The target is an SH3 domain-containing protein from Actinomadura, and the sequence used here may be just one domain of it. The binder, a nanobody, addresses a site made of strands and loops, where histidines and arginines lie among hydrophobic side chains.

Target sequence: MKTWQTAALAVPLITFSMLAPAQAEASQTARPRPVHTCRWNVIRVHDHHVLRVRTGPGRRFRVVGHLRHDARRVPGDCRKSRHGWVYLHRPKGWADGHFLRKVR

Starting nanobody: DVQLVESGGGLVQPGGSLRLSCAASGDIFPFMPLGWYRQAPGKQRELVATITSDGSTNYADSVKGRFTISRDNAKNTVYLQMNSLRPEDTAVYYCNARLLIVDDPPEDYWGQGTLVTVSS

Structure prediction before any mutation:
Amino acid sequence: MKTWQTAALAVPLITFSMLAPAQAEASQTARPRPVHTCRWNVIRVHDHHVLRVRTGPGRRFRVVGHLRHDARRVPGDCRKSRHGWVYLHRPKGWADGHFLRKVR
Amino acid sequence: DVQLVESGGGLVQPGGSLRLSCAASGDIFPFMPLGWYRQAPGKQRELVATITSDGSTNYADSVKGRFTISRDNAKNTVYLQMNSLRPEDTAVYYCNARLLIVDDPPEDYWGQGTLVTVSS
Repeated sequence: MKTWQTAALAVPLITFSMLAPAQAEASQTARPRPVHTCRWNVIRVHDHHVLRVRTGPGRRFRVVGHLRHDARRVPGDCRKSRHGWVYLHRPKGWADGHFLRKVR
Repeated sequence: DVQLVESGGGLVQPGGSLRLSCAASGDIFPFMPLGWYRQAPGKQRELVATITSDGSTNYADSVKGRFTISRDNAKNTVYLQMNSLRPEDTAVYYCNARLLIVDDPPEDYWGQGTLVTVSS
């Protein structure tokens, strides 16, 4: 729904042509698994507020971006850090998992 | 991060009109509260008008009925229509955008200001 970084969508045509076939022999490629990417919705953020995205898992780390209060299906790691932070893939960085809910 | 650029200031006679514009950068502009402030020589900056992300407005008593704040989220722009201008409206006018943050104090972004001079 919200696309913080839409540049990733430009990839489909390129990846479509070259990489998929070779990696598709995956029965033999016991190493790479499907990417452990989960999707996260922003929750518990009041209307018109943002959630900060940081260089590390904690409030002491420098801010590198923001998520809208209504951001949905934000790609990120499936596990929270030891202190409950989630590493996001778009934008890249850490957000407080208290304000994120994993979705299917 | 958010940059604001005002324009539209100038010299105008009493009773005249001006329209100030403030263009903003960034994709979060549509949900930021916006405002206009002004600072006359030797005085403190004062609130002129505010507009919320959903369009609710508020005005200083000194400008009610004469000034109108509006926003165009598609153009990332906030406006101040100033009618029936008076010499006491002479000031540098500043655009403000406020970023509301769930776990931190709000952040204010300010433009550089545009001078409005009302004199005969």

Residues are numbered sequentially along each chain, not by an antibody scheme. Every binding effect described here, like every structure, is a computational prediction rather than a measurement.

At the start, the binder's CDR3 loop makes most of the contacts. Its Leu100 and Val102 form backbone hydrogen bonds with target Val50, while its Asp103, Asp104 and Glu107 pair with target arginines. From CDR1, Phe31 rests against target His48 and Arg68. Each mutant is made from, and compared with, the parent sequence, meaning the best design so far. All replacements are in the binder.

Q: What happens with Leu100Phe and Glu107Leu, both in CDR3?

A: The modelled interaction gets much weaker. In the parent sequence, Leu100 lies against target His49 and Glu107 forms a salt bridge with target Arg52. Phenylalanine needs more room, and leucine cannot pair with a charge. Either could matter, but the mutant has no reliable bound structure to inspect.

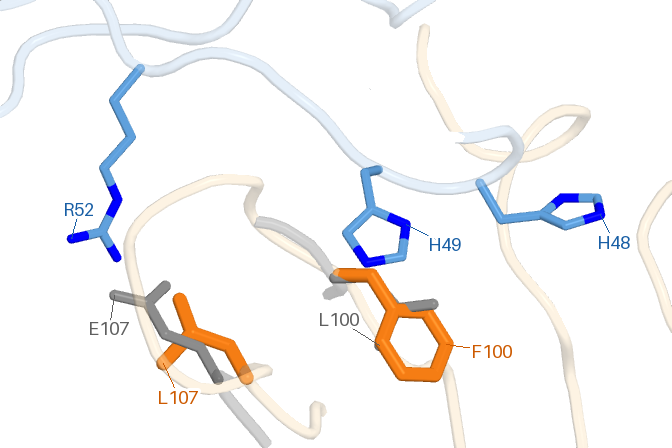
Leu100Phe and Glu107Leu beside target His48, His49 and Arg52, with old side chains gray, new ones orange and target residues blue. Throughout, dashed lines are the polar contacts of just the one model drawn; a bond that most other predictions lack is treated as absent in the text.

Q: How does Asp27Leu in CDR1 fare alongside Leu100Thr in CDR3?

A: Predicted binding is far weaker, and the nanobody cannot be placed with confidence. Asp27 has no consistent target partner in the parent sequence, so suspicion falls on Thr100, which is shorter and more polar than leucine and may cover target His49 poorly.

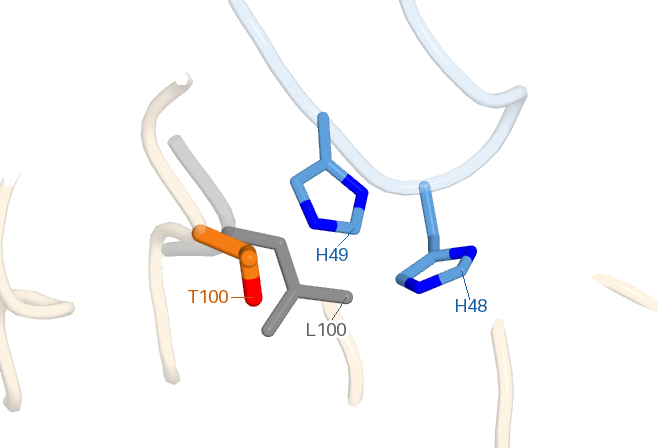
Leu100Thr with target His48 and His49.

Q: What about Phe31Gly in CDR1 with Leu100Val in CDR3?

A: This mutant greatly weakens the modelled interaction, and no dependable binding arrangement emerges. Glycine removes the ring that meets target His48 and Arg68, while valine stays hydrophobic but has less reach toward target His49. Both loops may lose support at once.

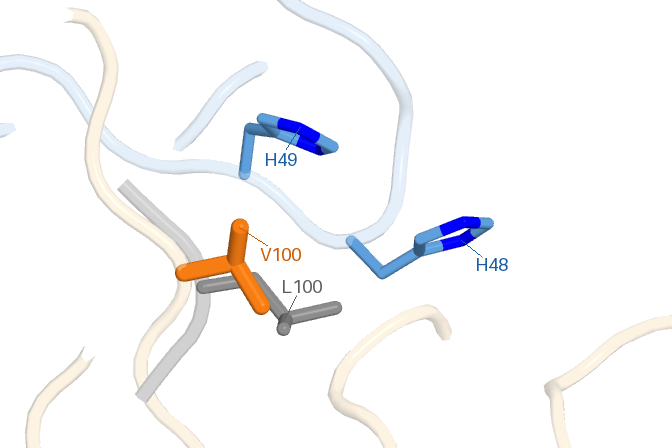
Leu100Val near target His48 and His49.

Q: What follows from two CDR1 replacements, Phe29Pro and Pro33Ile?

A: The modelled interaction gets much stronger, and this mutant becomes the parent sequence. Phe29 has no lasting target contact, whereas Pro29 sits against target His66. Its neighbour Pro30 now reaches target Val50 and Arg68, although binder Ser53 stops packing against target His48.

Position 33 makes no steady contact before or after. Proline restricts the backbone, so adding one and removing another plausibly reshapes CDR1 to fit the surface. The gain belongs to the pair, since Ile33 could act indirectly.

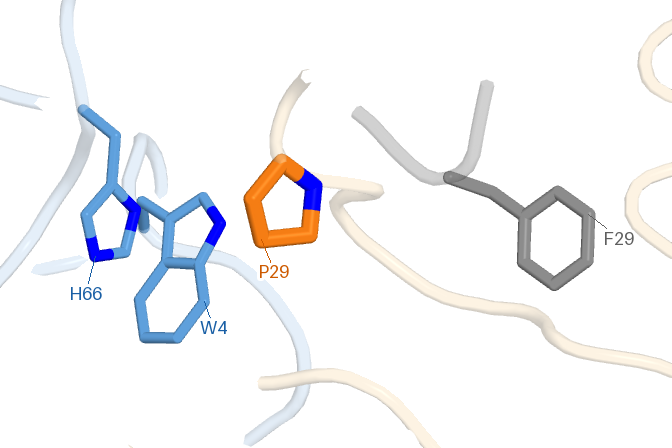
Phe29Pro with target Trp4 and His66, the old binder laid onto the new pose.

Q: How does the design respond to Asp27Gly in CDR1 and Asp103Gly in CDR3?

A: The computed interaction becomes far weaker. Gly27 gives up glancing contacts with target Lys2 and Val64. Gly103 keeps the backbone hydrogen bond to target Arg59 but has no side chain to lay against target Phe99.

The binder also shifts. Its Pro30 leaves target Val50 and Arg68, its Phe31 trades target His48 for Val50, and its Thr52 and Leu100 now meet that histidine. The glycines may make both loops too flexible to hold their earlier fit.

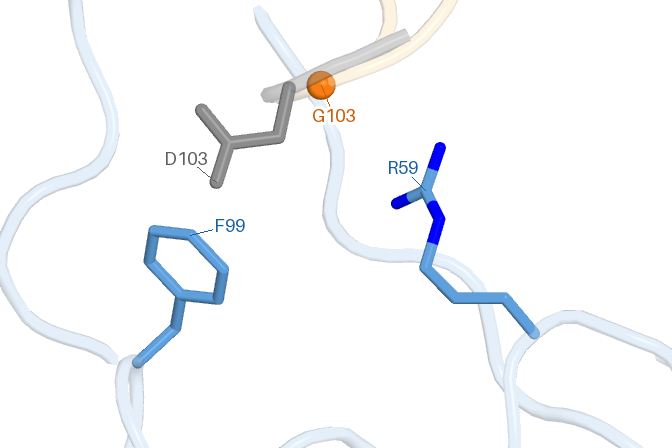
Asp103Gly with target Arg59 and Phe99.

Q: Suppose CDR1 takes Pro29Asp and Pro30Asp. What then?

A: The modelled interaction weakens sharply. Asp29 makes a hydrogen bond to target His66 in place of proline's packing. Asp30 only grazes target Arg68, where Pro30 lies against both that residue and target Val50, and the binder moves on the site. Acids might seem suited to an arginine-rich surface, but here the shape and stiffness of proline appear to matter more.

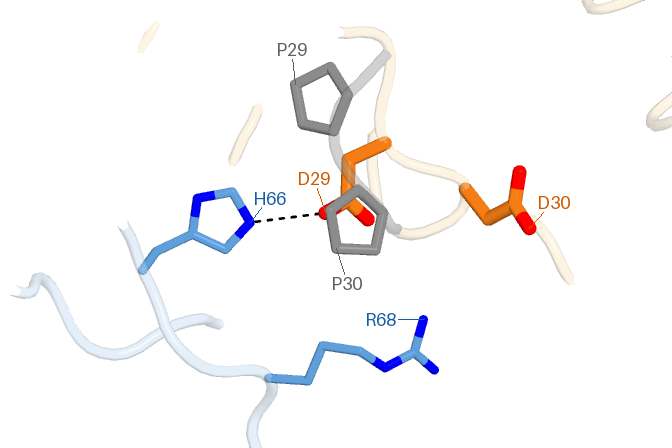
Pro29Asp and Pro30Asp with target His66 and Arg68, the old binder superimposed on the new pose.

Q: What is the effect of Asp27Met in CDR1 with Asp104Ser in CDR3?

A: The modelled interaction gets stronger, and both replacements join the parent sequence. Asp27 merely brushes the target, while the longer, nonpolar Met27 settles against target Val64 and Gly65.

Ser104 has no stable target contact, so Asp104's salt bridges to target Arg52, Arg54 and Arg59 disappear. Binder Asp103, however, exchanges its backbone hydrogen bond to Arg59 for packing and a salt bridge, while coming near the like charge of target Asp96. The new contacts may outweigh the lost bridges, which often contribute little when exposed to water, but neither replacement is tested alone.

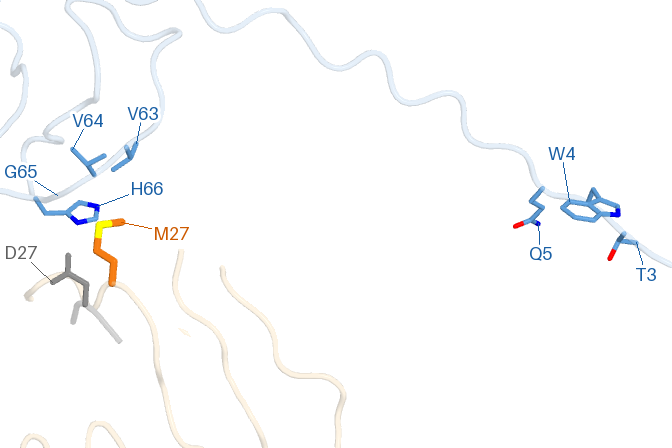
Asp27Met among target residues including Trp4, Val64, Gly65 and His66.

Q: Where do Pro30Asp in CDR1 and Leu100Arg in CDR3 lead?

A: They lead to a much weaker modelled interaction. Arg100 preserves leucine's contact with target His49 and its backbone bond to target Val50. Asp30 gains a salt bridge with target Arg68, but proline's packing is gone. Binder Pro29 also loses target His66, and binder Phe31 loses target His48 and His69. A new charge pair seems not to repay a loosened CDR1.

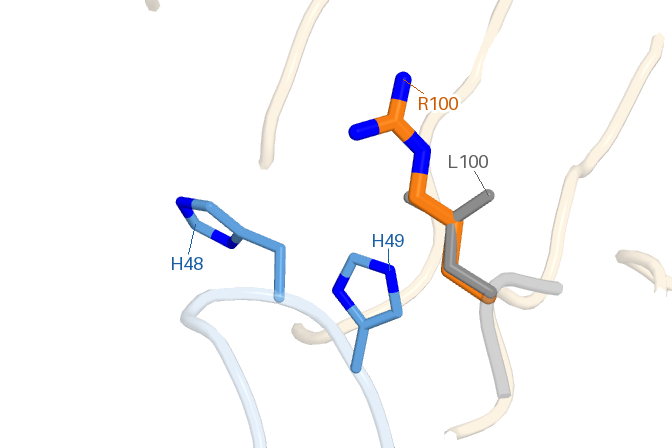
Leu100Arg beside target His48 and His49.

Q: What do Phe31His in CDR1 and Asp103Glu in CDR3 do?

A: Predicted binding weakens greatly, leaving no trustworthy complex. In the parent sequence, Phe31 touches target His48, Arg68 and His69, and Asp103 fits against target Arg59 and Phe99. Both replacements look conservative, yet histidine is more polar than phenylalanine and glutamate carries its charge farther out. Either might spoil the fit.

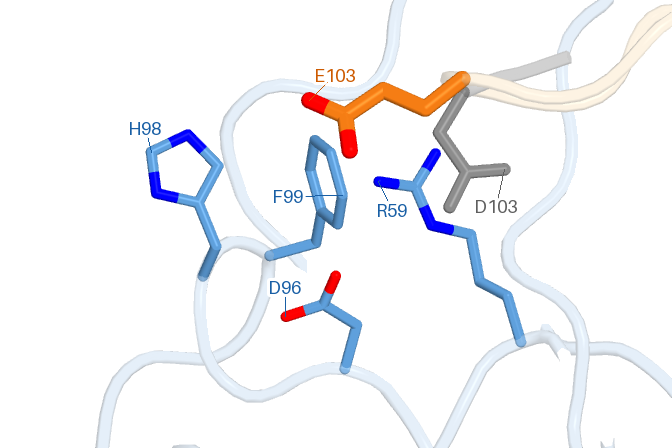
Asp103Glu with target Arg59, Asp96, His98 and Phe99.

Q: How about Pro29Asn in CDR1 with Asp103Ser in CDR3?

A: The modelled interaction is far weaker. Asn29 hardly reaches target His66, and binder Pro30 comes away from target Val50 and Arg68. Ser103 loses the salt bridge and only skims target Arg59 and Phe99. Removing the charge near target Asp96 should ease repulsion, but any such relief appears too small to cover these losses.

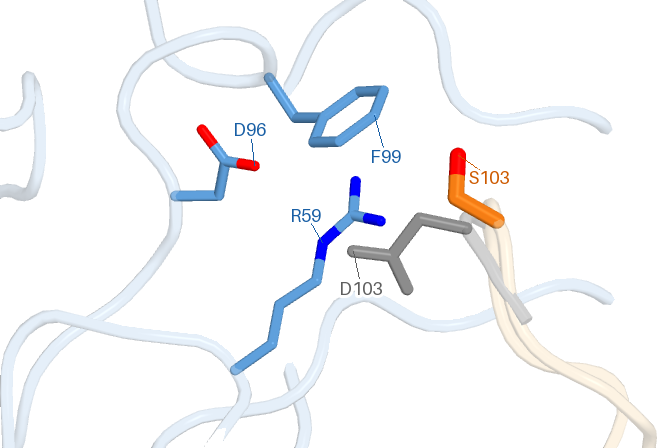
Asp103Ser with target Arg59, Asp96 and Phe99.

Q: What if CDR3 carries Ile101Phe and Asp103Glu?

A: A large weakening of the modelled interaction results. Phe101 keeps isoleucine's contact with target Arg52 and adds target Val50 and His66, but binder Leu99 loses those same two partners. The ring thus seems to displace a neighbour. Glu103 still touches target Phe99 and remains near target Asp96, now without the compensating salt bridge to target Arg59.

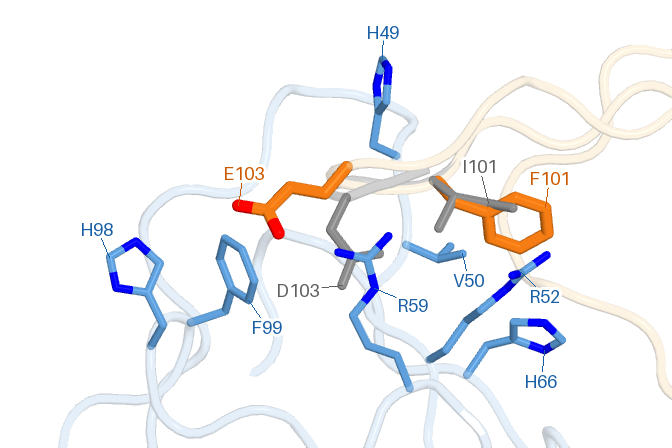
Ile101Phe and Asp103Glu with target residues including Val50, Arg52, Arg59, His66 and Phe99.

Q: How does a mutant with Pro29Asn in CDR1 and Glu107Asp in CDR3 compare?

A: Its computed interaction is much weaker. Asp107 retains the salt bridge to target Arg52, and Asn29 hydrogen-bonds to target His66. However, binder Pro30 loses target Val50 and Arg68, and target His48 meets binder Thr52 and Leu100 in place of Phe31. Pro30 loses its packing in both Asn29 mutants, suggesting that Pro29 helps position it.

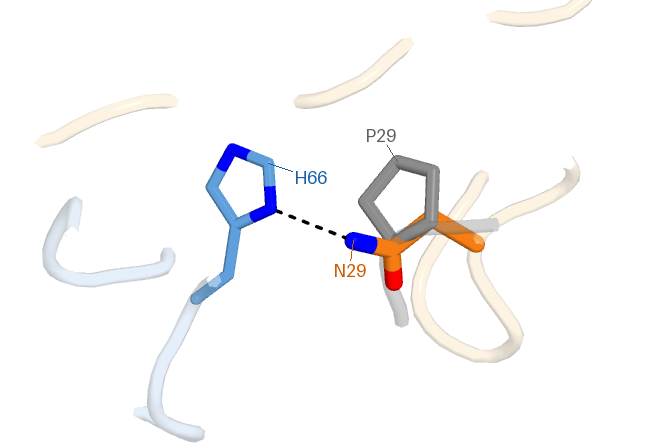
Pro29Asn beside target His66.

Q: What comes of Leu100Lys and Glu107Leu in CDR3?

A: The modelled interaction gets far weaker, with no settled placement of the binder. Lysine brings a positive charge to the position beside target His49, and Leu107 removes the acid paired with target Arg52. A more positive loop may suit this basic surface poorly.

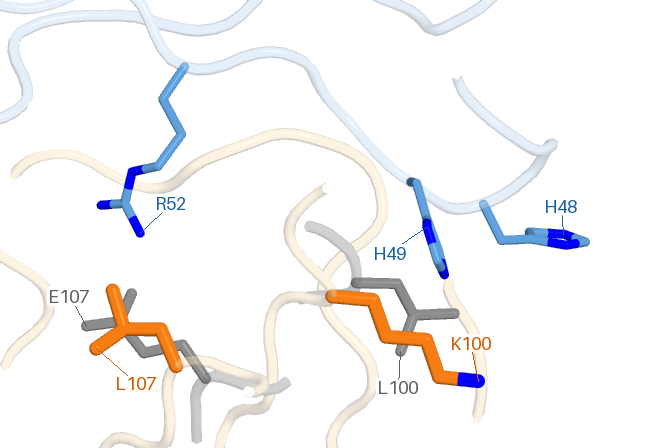
Leu100Lys and Glu107Leu with target His48, His49 and Arg52.

Q: And Phe31Tyr in CDR1 together with Leu100Gln in CDR3?

A: Binding is predicted to be much weaker, and the complex is too uncertain to show new contacts. Tyrosine adds a hydroxyl to the ring that meets target His48, Arg68 and His69, while glutamine puts an amide where leucine meets target His49. Added polarity may be unwelcome at either spot.

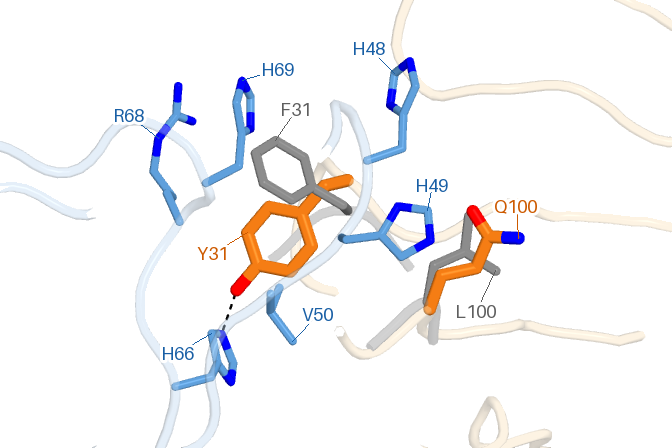
Phe31Tyr and Leu100Gln with target His48, His49, Val50, His66, Arg68 and His69.

Q: What results from Asp54Glu in CDR2 and Leu100Glu in CDR3?

A: The modelled interaction weakens by a wide margin, which the contacts do not explain. Position 54 still just grazes target His48, Glu100 keeps leucine's contacts with target His49 and Val50, and binder Asp103 even gains a backbone hydrogen bond to target Arg59. One possible cost is partly shielding the charged Glu100 from water.

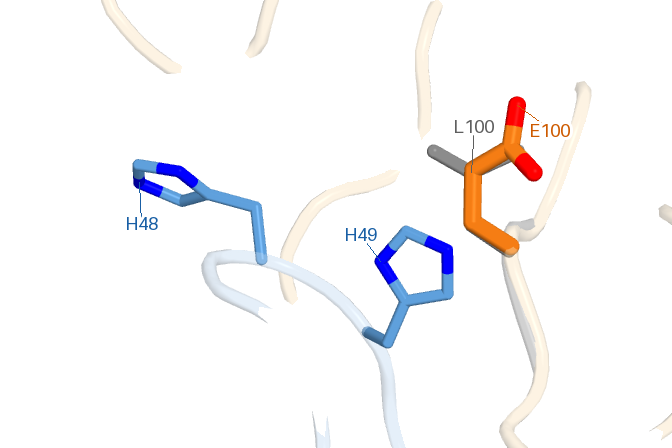
Leu100Glu near target His48 and His49.

Q: How do Leu100Ser and Val102Trp in CDR3 affect the design?

A: They make the modelled interaction much weaker, and no convincing bound structure forms. In the parent sequence, Val102 nestles among target Val45, Leu51 and Phe99, where tryptophan is probably too large. Serine offers target His49 little surface. Either change could also disturb the backbone pairing with target Val50.

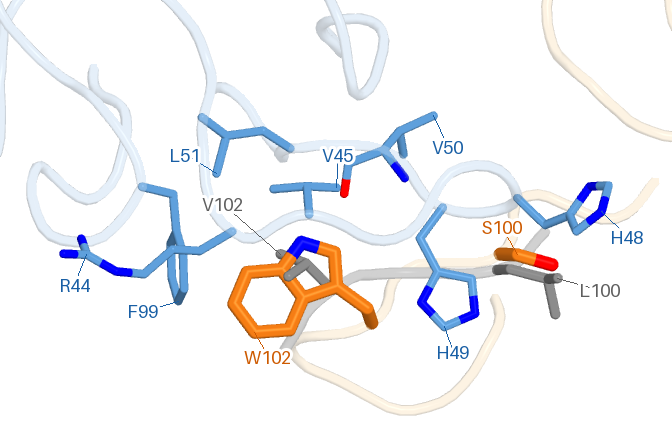
Leu100Ser and Val102Trp with target residues including Val45, His49, Val50, Leu51 and Phe99.

The best design overall carries Asp27Met, Phe29Pro, Pro33Ile and Asp104Ser. Its modelled interaction is much stronger than that of the starting nanobody, and its interface is predicted with confidence.

Final sequence: DVQLVESGGGLVQPGGSLRLSCAASGMIPPFMILGWYRQAPGKQRELVATITSDGSTNYADSVKGRFTISRDNAKNTVYLQMNSLRPEDTAVYYCNARLLIVDSPPEDYWGQGTLVTVSS

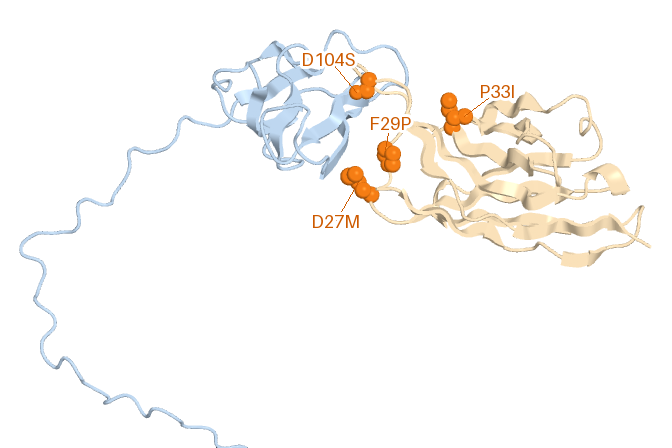
The whole final complex, with the target pale blue, the binder pale orange and side chains that differ from the start as orange spheres.

Because the replacements come in pairs, preferences at single positions are inferences. The predictions favor a CDR3 whose backbone pairs with target Val50 and whose side chains there are aliphatic and moderate in size: Leu99 against target Val50 and His66, Leu100 against target His49, Ile101 against target Arg52, and Val102 among target Val45, Leu51 and Phe99. They favor a short acid at binder position 103 for target Arg59 and an acid at 107 for target Arg52, while the acid at 104 can go, at least alongside Met27.

In CDR1, they favor a stiff, nonpolar surface: Met27 on target Val64 and Gly65, Pro29 on target His66, Pro30 on target Val50 and Arg68, and Phe31 on target His48, Arg68 and His69. They argue against exchanging these prolines for polar residues, replacing binder Phe31, Leu100 or Asp103, and putting bulky rings at 101 or 102. Although the site is rich in arginine, a new salt bridge or hydrogen bond is not favored when it costs close packing.